Q: The target is a histidine phosphatase family protein from a Poribacteria bacterium: MVFTFHACFRYELISFTWRKSTTMELYLIRHGQSTNNEGTRPRVADPPLTDIGVEQARWVGESLKDEGITRLYASPMLRTLQTARMISDSINLPPHIFVGLHEWGGIWEARGDGTAVQLPGLNRAGMREVCSDVVLSEDVTDQGWWFHEGFAGDIEGMAELSHENGLAFIAHLMEHHGDTEERVAAVSHGGSGGSLISAFFGLPPDVGYSRFTHNNTGVSKLSFTSERKQLLCLNRISHLPPEAITS
The starting binder is a nanobody: EVQLQASGGGFVQPGGSLRLSCAASGSRFSLFAMGWFRQAPGKEREFVSAIRPGGLGESYYADSVKGRFTISRDNSKNTVYLQMNSLRAEDTATYYCAPLNGDGDALLLGYWGQGTQVTVSS
Where do they meet?

A: The binder's CDR3 loop reaches a polar pocket lined by target R30, H31, N37 and R79, and covers a hydrophobic patch at target W104, W108, I155 and M158. Numbering is sequential along each chain, without an antibody scheme. All structures and effects on binding here are computed predictions, not measurements.

Q: Binder A33 grazes target Y209, while binder D103 forms salt bridges with target R30 and R79 and hydrogen bonds with H31 and N37. What do A33L and D103L do?

A: The mutant is computed to be strongly unfavorable and cannot be placed reliably. Leucine has no charge to offer the arginines, a plausible cause, though A33L may contribute.

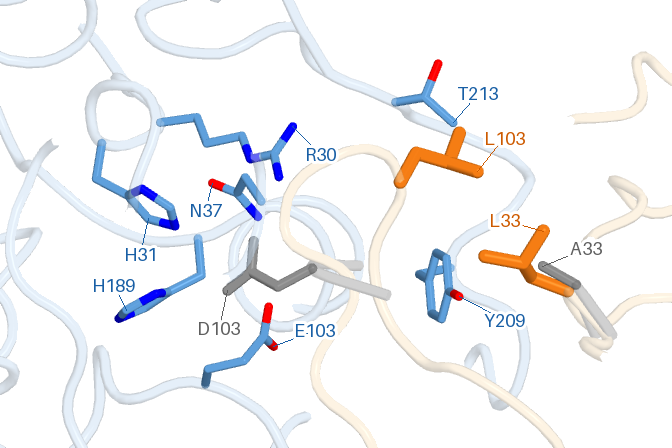
A33L and D103L overlaid near target R30, H31 and Y209, with old side chains gray, new ones orange and target residues blue. Each close-up shows one of several predicted models, with close polar atoms joined by dashes; only those that persist from model to model count as bonds in the text.

Q: What about the milder D103N, with G102L, where the glycine backbone hydrogen-bonds to target R30?

A: This pair is computed to be unfavorable, and its pose is uncertain. Asparagine resembles aspartate in shape but cannot form salt bridges, and leucine may crowd the pocket.

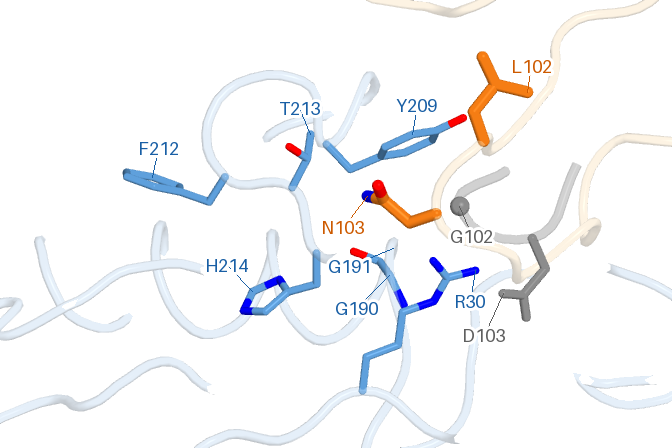
G102L and D103N overlaid near target R30, G190 and Y209.

Q: And D103N with L109P, replacing a leucine that rests on target W108, F151 and M158?

A: That is also computed to be unfavorable, with no dependable pose. Lost charge is the common suspect, but proline could also distort the loop.

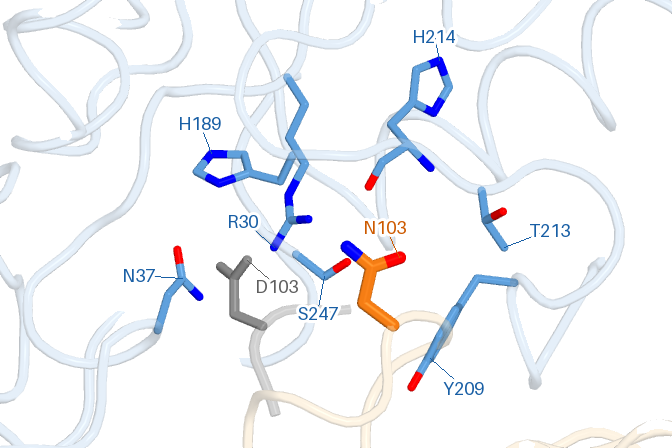
D103N overlaid near target R30, N37 and H189.

Q: Binder L108 touches target I155, and binder Y111 touches target A152. How do L108P and Y111V fare?

A: They are computed to be favorable, making this mutant the current lead. Binder P108 nestles against target G105, W108, A152 and M158, while binder V111 makes no stable contact. Binder D103 gains a hydrogen bond to the backbone of target G190. Proline may hold the loop in a fitting shape, though neither substitution is isolated.

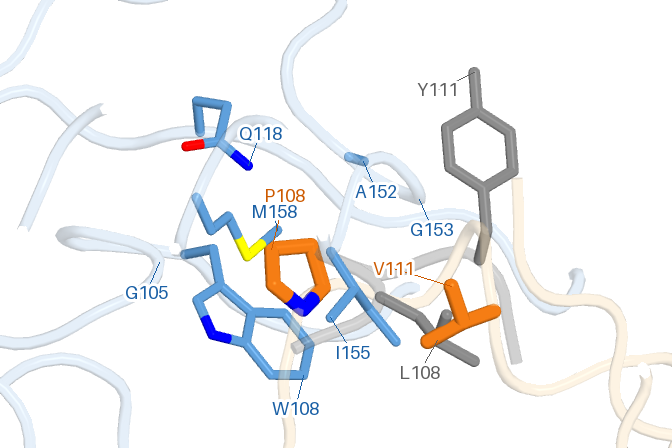
L108P and Y111V near target W108, A152 and M158.

Q: In that lead, binder N101 touches target E103 and hydrogen-bonds to the backbone of target W104. What about N101Y with V111S?

A: The combination is computed to be unfavorable and yields no trustworthy pose. Tyrosine may be too large to reproduce the asparagine's hydrogen bond.

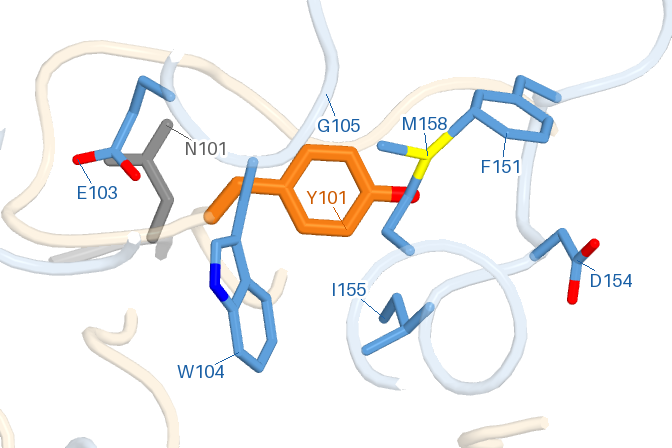
N101Y near target E103 and W104.

Q: Binder L100 makes a backbone hydrogen bond to target Y209, and binder L107 lies against target W104, I155 and M158. What follows from L100S and L107K?

A: The result is computed to be strongly unfavorable, with placement unresolved. Burying lysine's charge in a hydrophobic patch would be costly, and serine may support the loop less well.

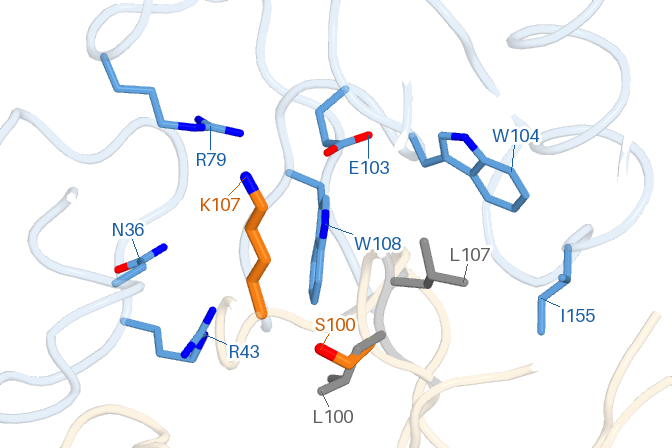
L100S and L107K overlaid near target W104, W108 and I155.

Q: Binder G102 now only brushes target R30, E103, G190, G191 and Y209. How about G102R, with V111W at the disengaged valine?

A: They are computed to be unfavorable. The arginine hydrogen-bonds to target R30 and Y209, but tryptophan finds no steady partner, and binder D105 loses its salt bridge to target R43. Fitting the arginine may displace its neighbors.

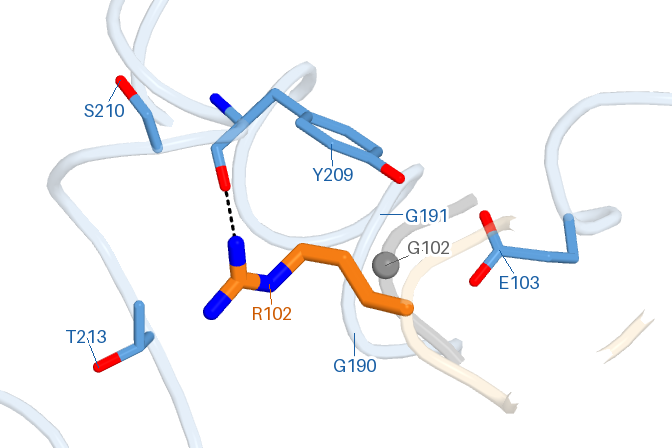
G102R near target G190, G191 and Y209.

Q: Binder A33 now hydrogen-bonds to target Y209 through its backbone. What does A33G do alone?

A: It is computed to be favorable and joins the current lead. The hydrogen bond persists, and binder F47 gains contact with target G39. Removing the methyl group may let the nanobody settle more comfortably.

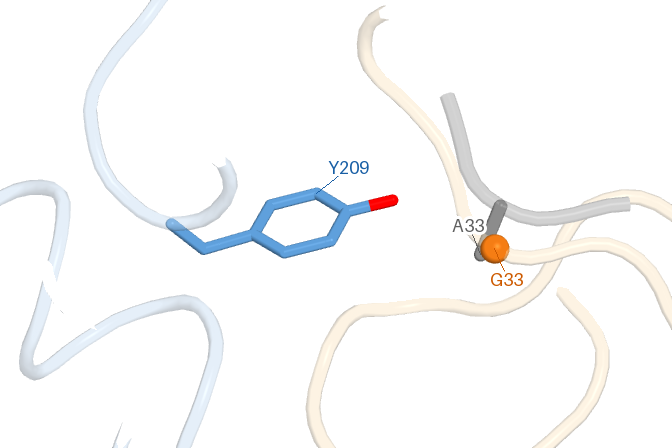
A33G beside target Y209.

Q: Binder P53 touches target S210, while binder D105 hydrogen-bonds to target N36 and pairs with target R43. What about P53T and D105N?

A: These are computed to be strongly unfavorable. Threonine still meets target S210 and asparagine still bonds to target N36, but the salt bridge disappears. That points to the missing charge, although losing proline's rigidity could matter too.

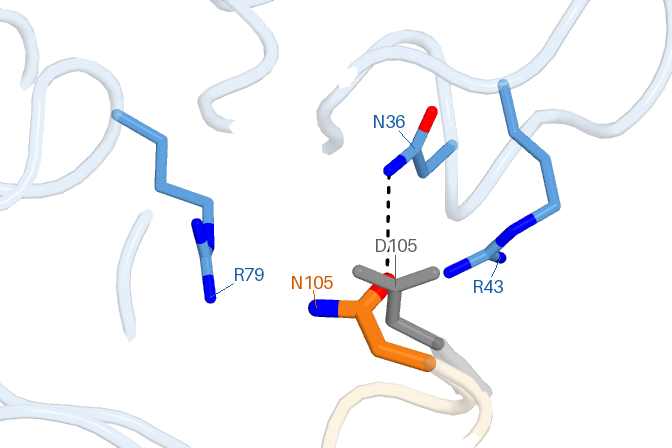
D105N near target N36 and R43.

Q: And L31F with L100F, where the leucines contact target D206 and Y209, respectively?

A: The mutant is computed to be unfavorable. Binder F31 only skims the surface, and binder F100 trades the backbone bond for contact with target R43. The ring may interfere there, since binder D105 loses its salt bridge.

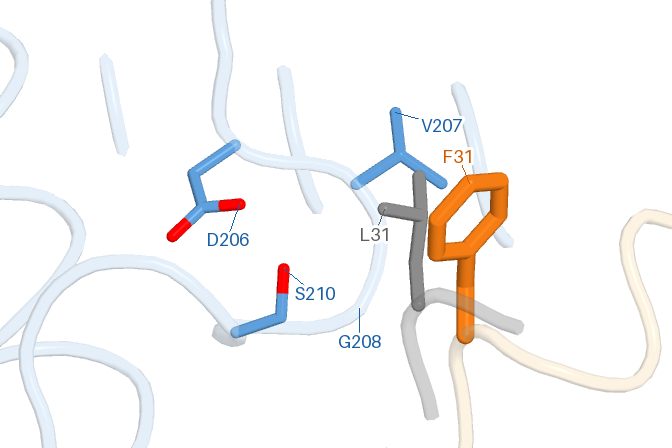
L31F near target D206 and V207.

Q: Binder F32 leans on target I155 and Y209, and binder V111 grazes target G114. What do F32V and V111H change?

A: They are computed to be roughly neutral, so the current lead stays. Valine retains only target I155, while histidine touches target G114 and bonds to the backbone of target D113. Gains and losses may cancel.

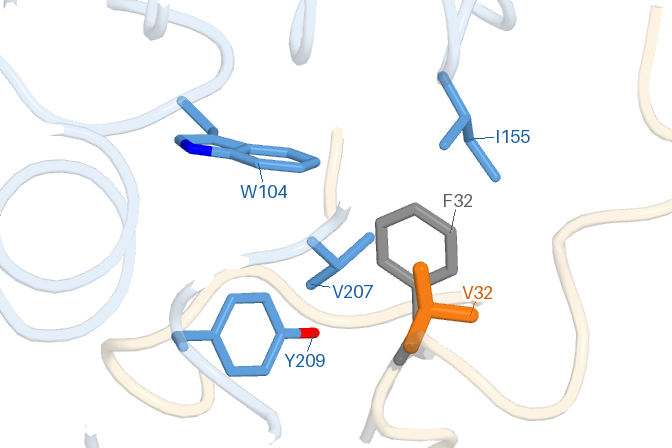
F32V near target I155 and Y209.

Q: Binder R28 forms salt bridges with target E156 and D206. What about R28K, plus G102P at the lightly touching glycine?

A: Together they are computed to be unfavorable. Lysine keeps only the bridge to target D206. Proline meets target W104, G191 and Y209, but binder L100 loses its backbone bond, suggesting a shifted loop.

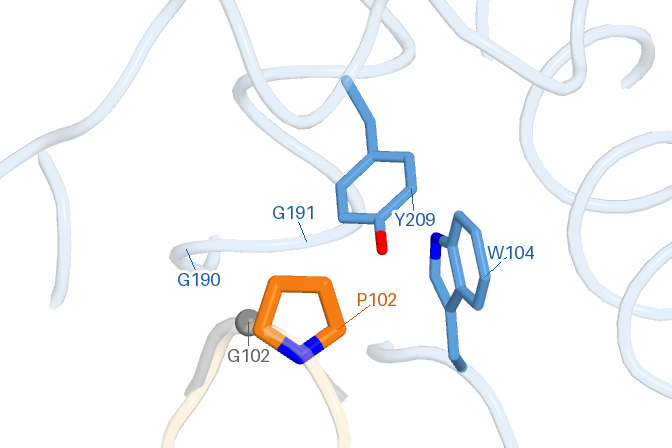
G102P near target W104, G191 and Y209.

Q: Binder G110 has no consistent contact. How does G110K do?

A: It is computed to be unfavorable. Lysine makes only glancing contacts, including target A152 and G153, and binder N101 loses its bond to target W104. The added side chain may disturb the loop for little return.

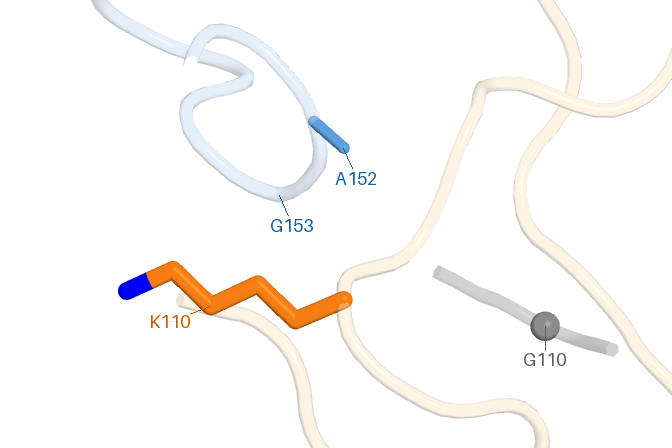
G110K near target A152 and G153.

Q: Binder A106 touches target W108 and makes a backbone hydrogen bond to it. What if A106I accompanies G110K?

A: This pair is computed to be favorable, and both enter the current lead. Isoleucine rests on target W108 without the hydrogen bond, lysine contacts target A152, and binder V2 gains a backbone bond to target G153. Given the result for G110K alone, A106I makes the difference here, perhaps by covering the tryptophan better.

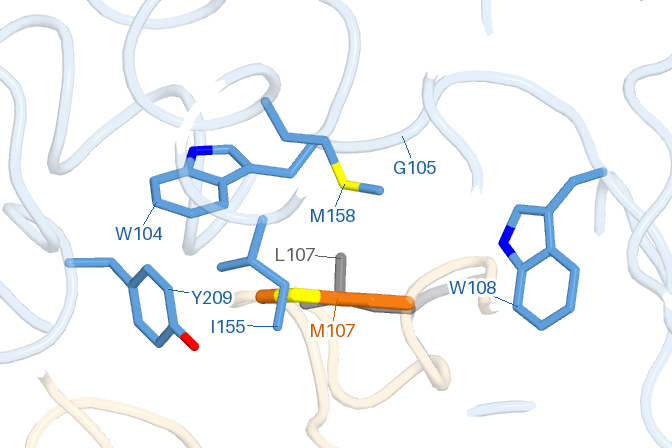
A106I is not shown here; this close-up is L107M near target W104, I155 and M158.

Q: Returning to the lead before that pair, what about R28H and L107M, replacing the salt-bridging arginine and the leucine on the hydrophobic patch?

A: Against that earlier lead they are computed to be about neutral, and neither is kept. Histidine touches target D206 without either salt bridge. Methionine preserves contact with target W104, I155 and M158, suggesting that another hydrophobic side chain can serve.

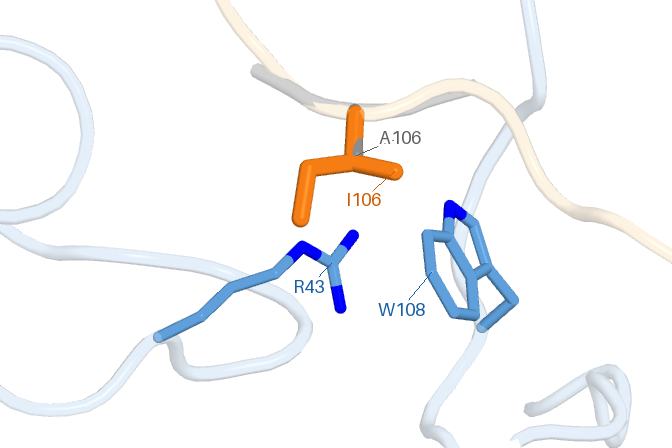
A106I near target R43 and W108.

Q: In the current lead, binder S30 brushes target D206 and S210, and binder G55 shares a backbone hydrogen bond with target S210. What do S30Y and G55L do?

A: They are computed to be strongly unfavorable. Neither new residue holds a contact, and binder V2 and S27 lose hydrogen bonds to target G153 and E156. Glycine may permit a backbone shape that leucine resists, though tyrosine could share the blame.

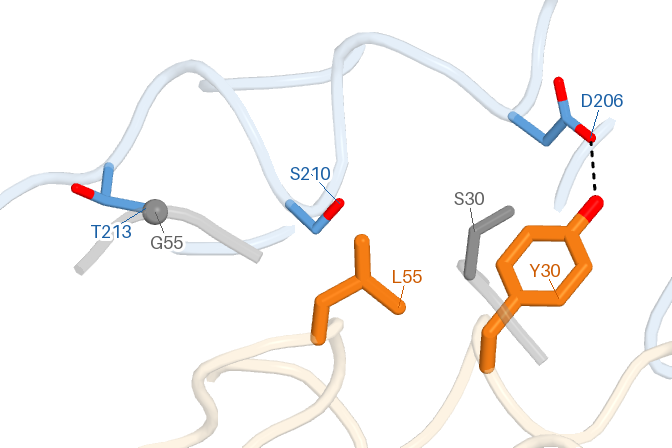
S30Y and G55L near target D206 and S210.

Q: Which design comes out best?

A: The one carrying A33G, A106I, L108P, G110K and Y111V is computed to be far more favorable than the start, with a confidently predicted interface: EVQLQASGGGFVQPGGSLRLSCAASGSRFSLFGMGWFRQAPGKEREFVSAIRPGGLGESYYADSVKGRFTISRDNSKNTVYLQMNSLRAEDTATYYCAPLNGDGDILPLKVWGQGTQVTVSS

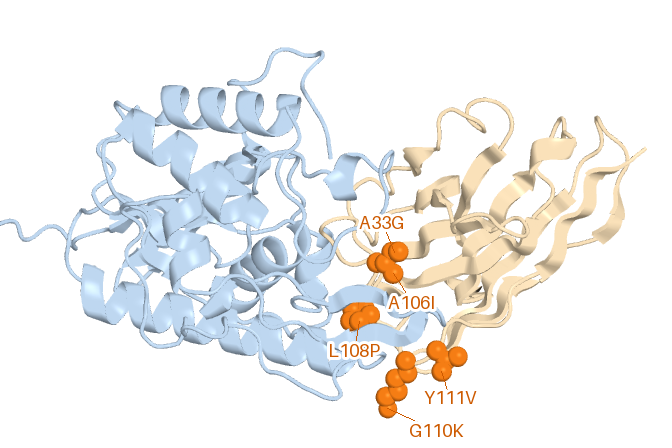
The final complex, with the target pale blue, the binder pale orange and changed side chains as orange spheres.

Q: What does this target want from a binder?

A: The predictions favor two acidic anchors: binder D103 facing target R30 and R79, and binder D105 facing target R43. Beside them they favor hydrophobic coverage of target W104, W108, I155 and M158, supplied by binder I106, leucine or methionine at 107, and P108. They also favor glycine at binder 33, and retaining binder G55, L100, N101 and G102, where backbone fit and hydrogen bonding appear to matter.

They argue against neutralizing the anchors, putting charge on the hydrophobic patch, or enlarging those glycines. Most of that evidence comes from paired substitutions, so individual roles remain inferences.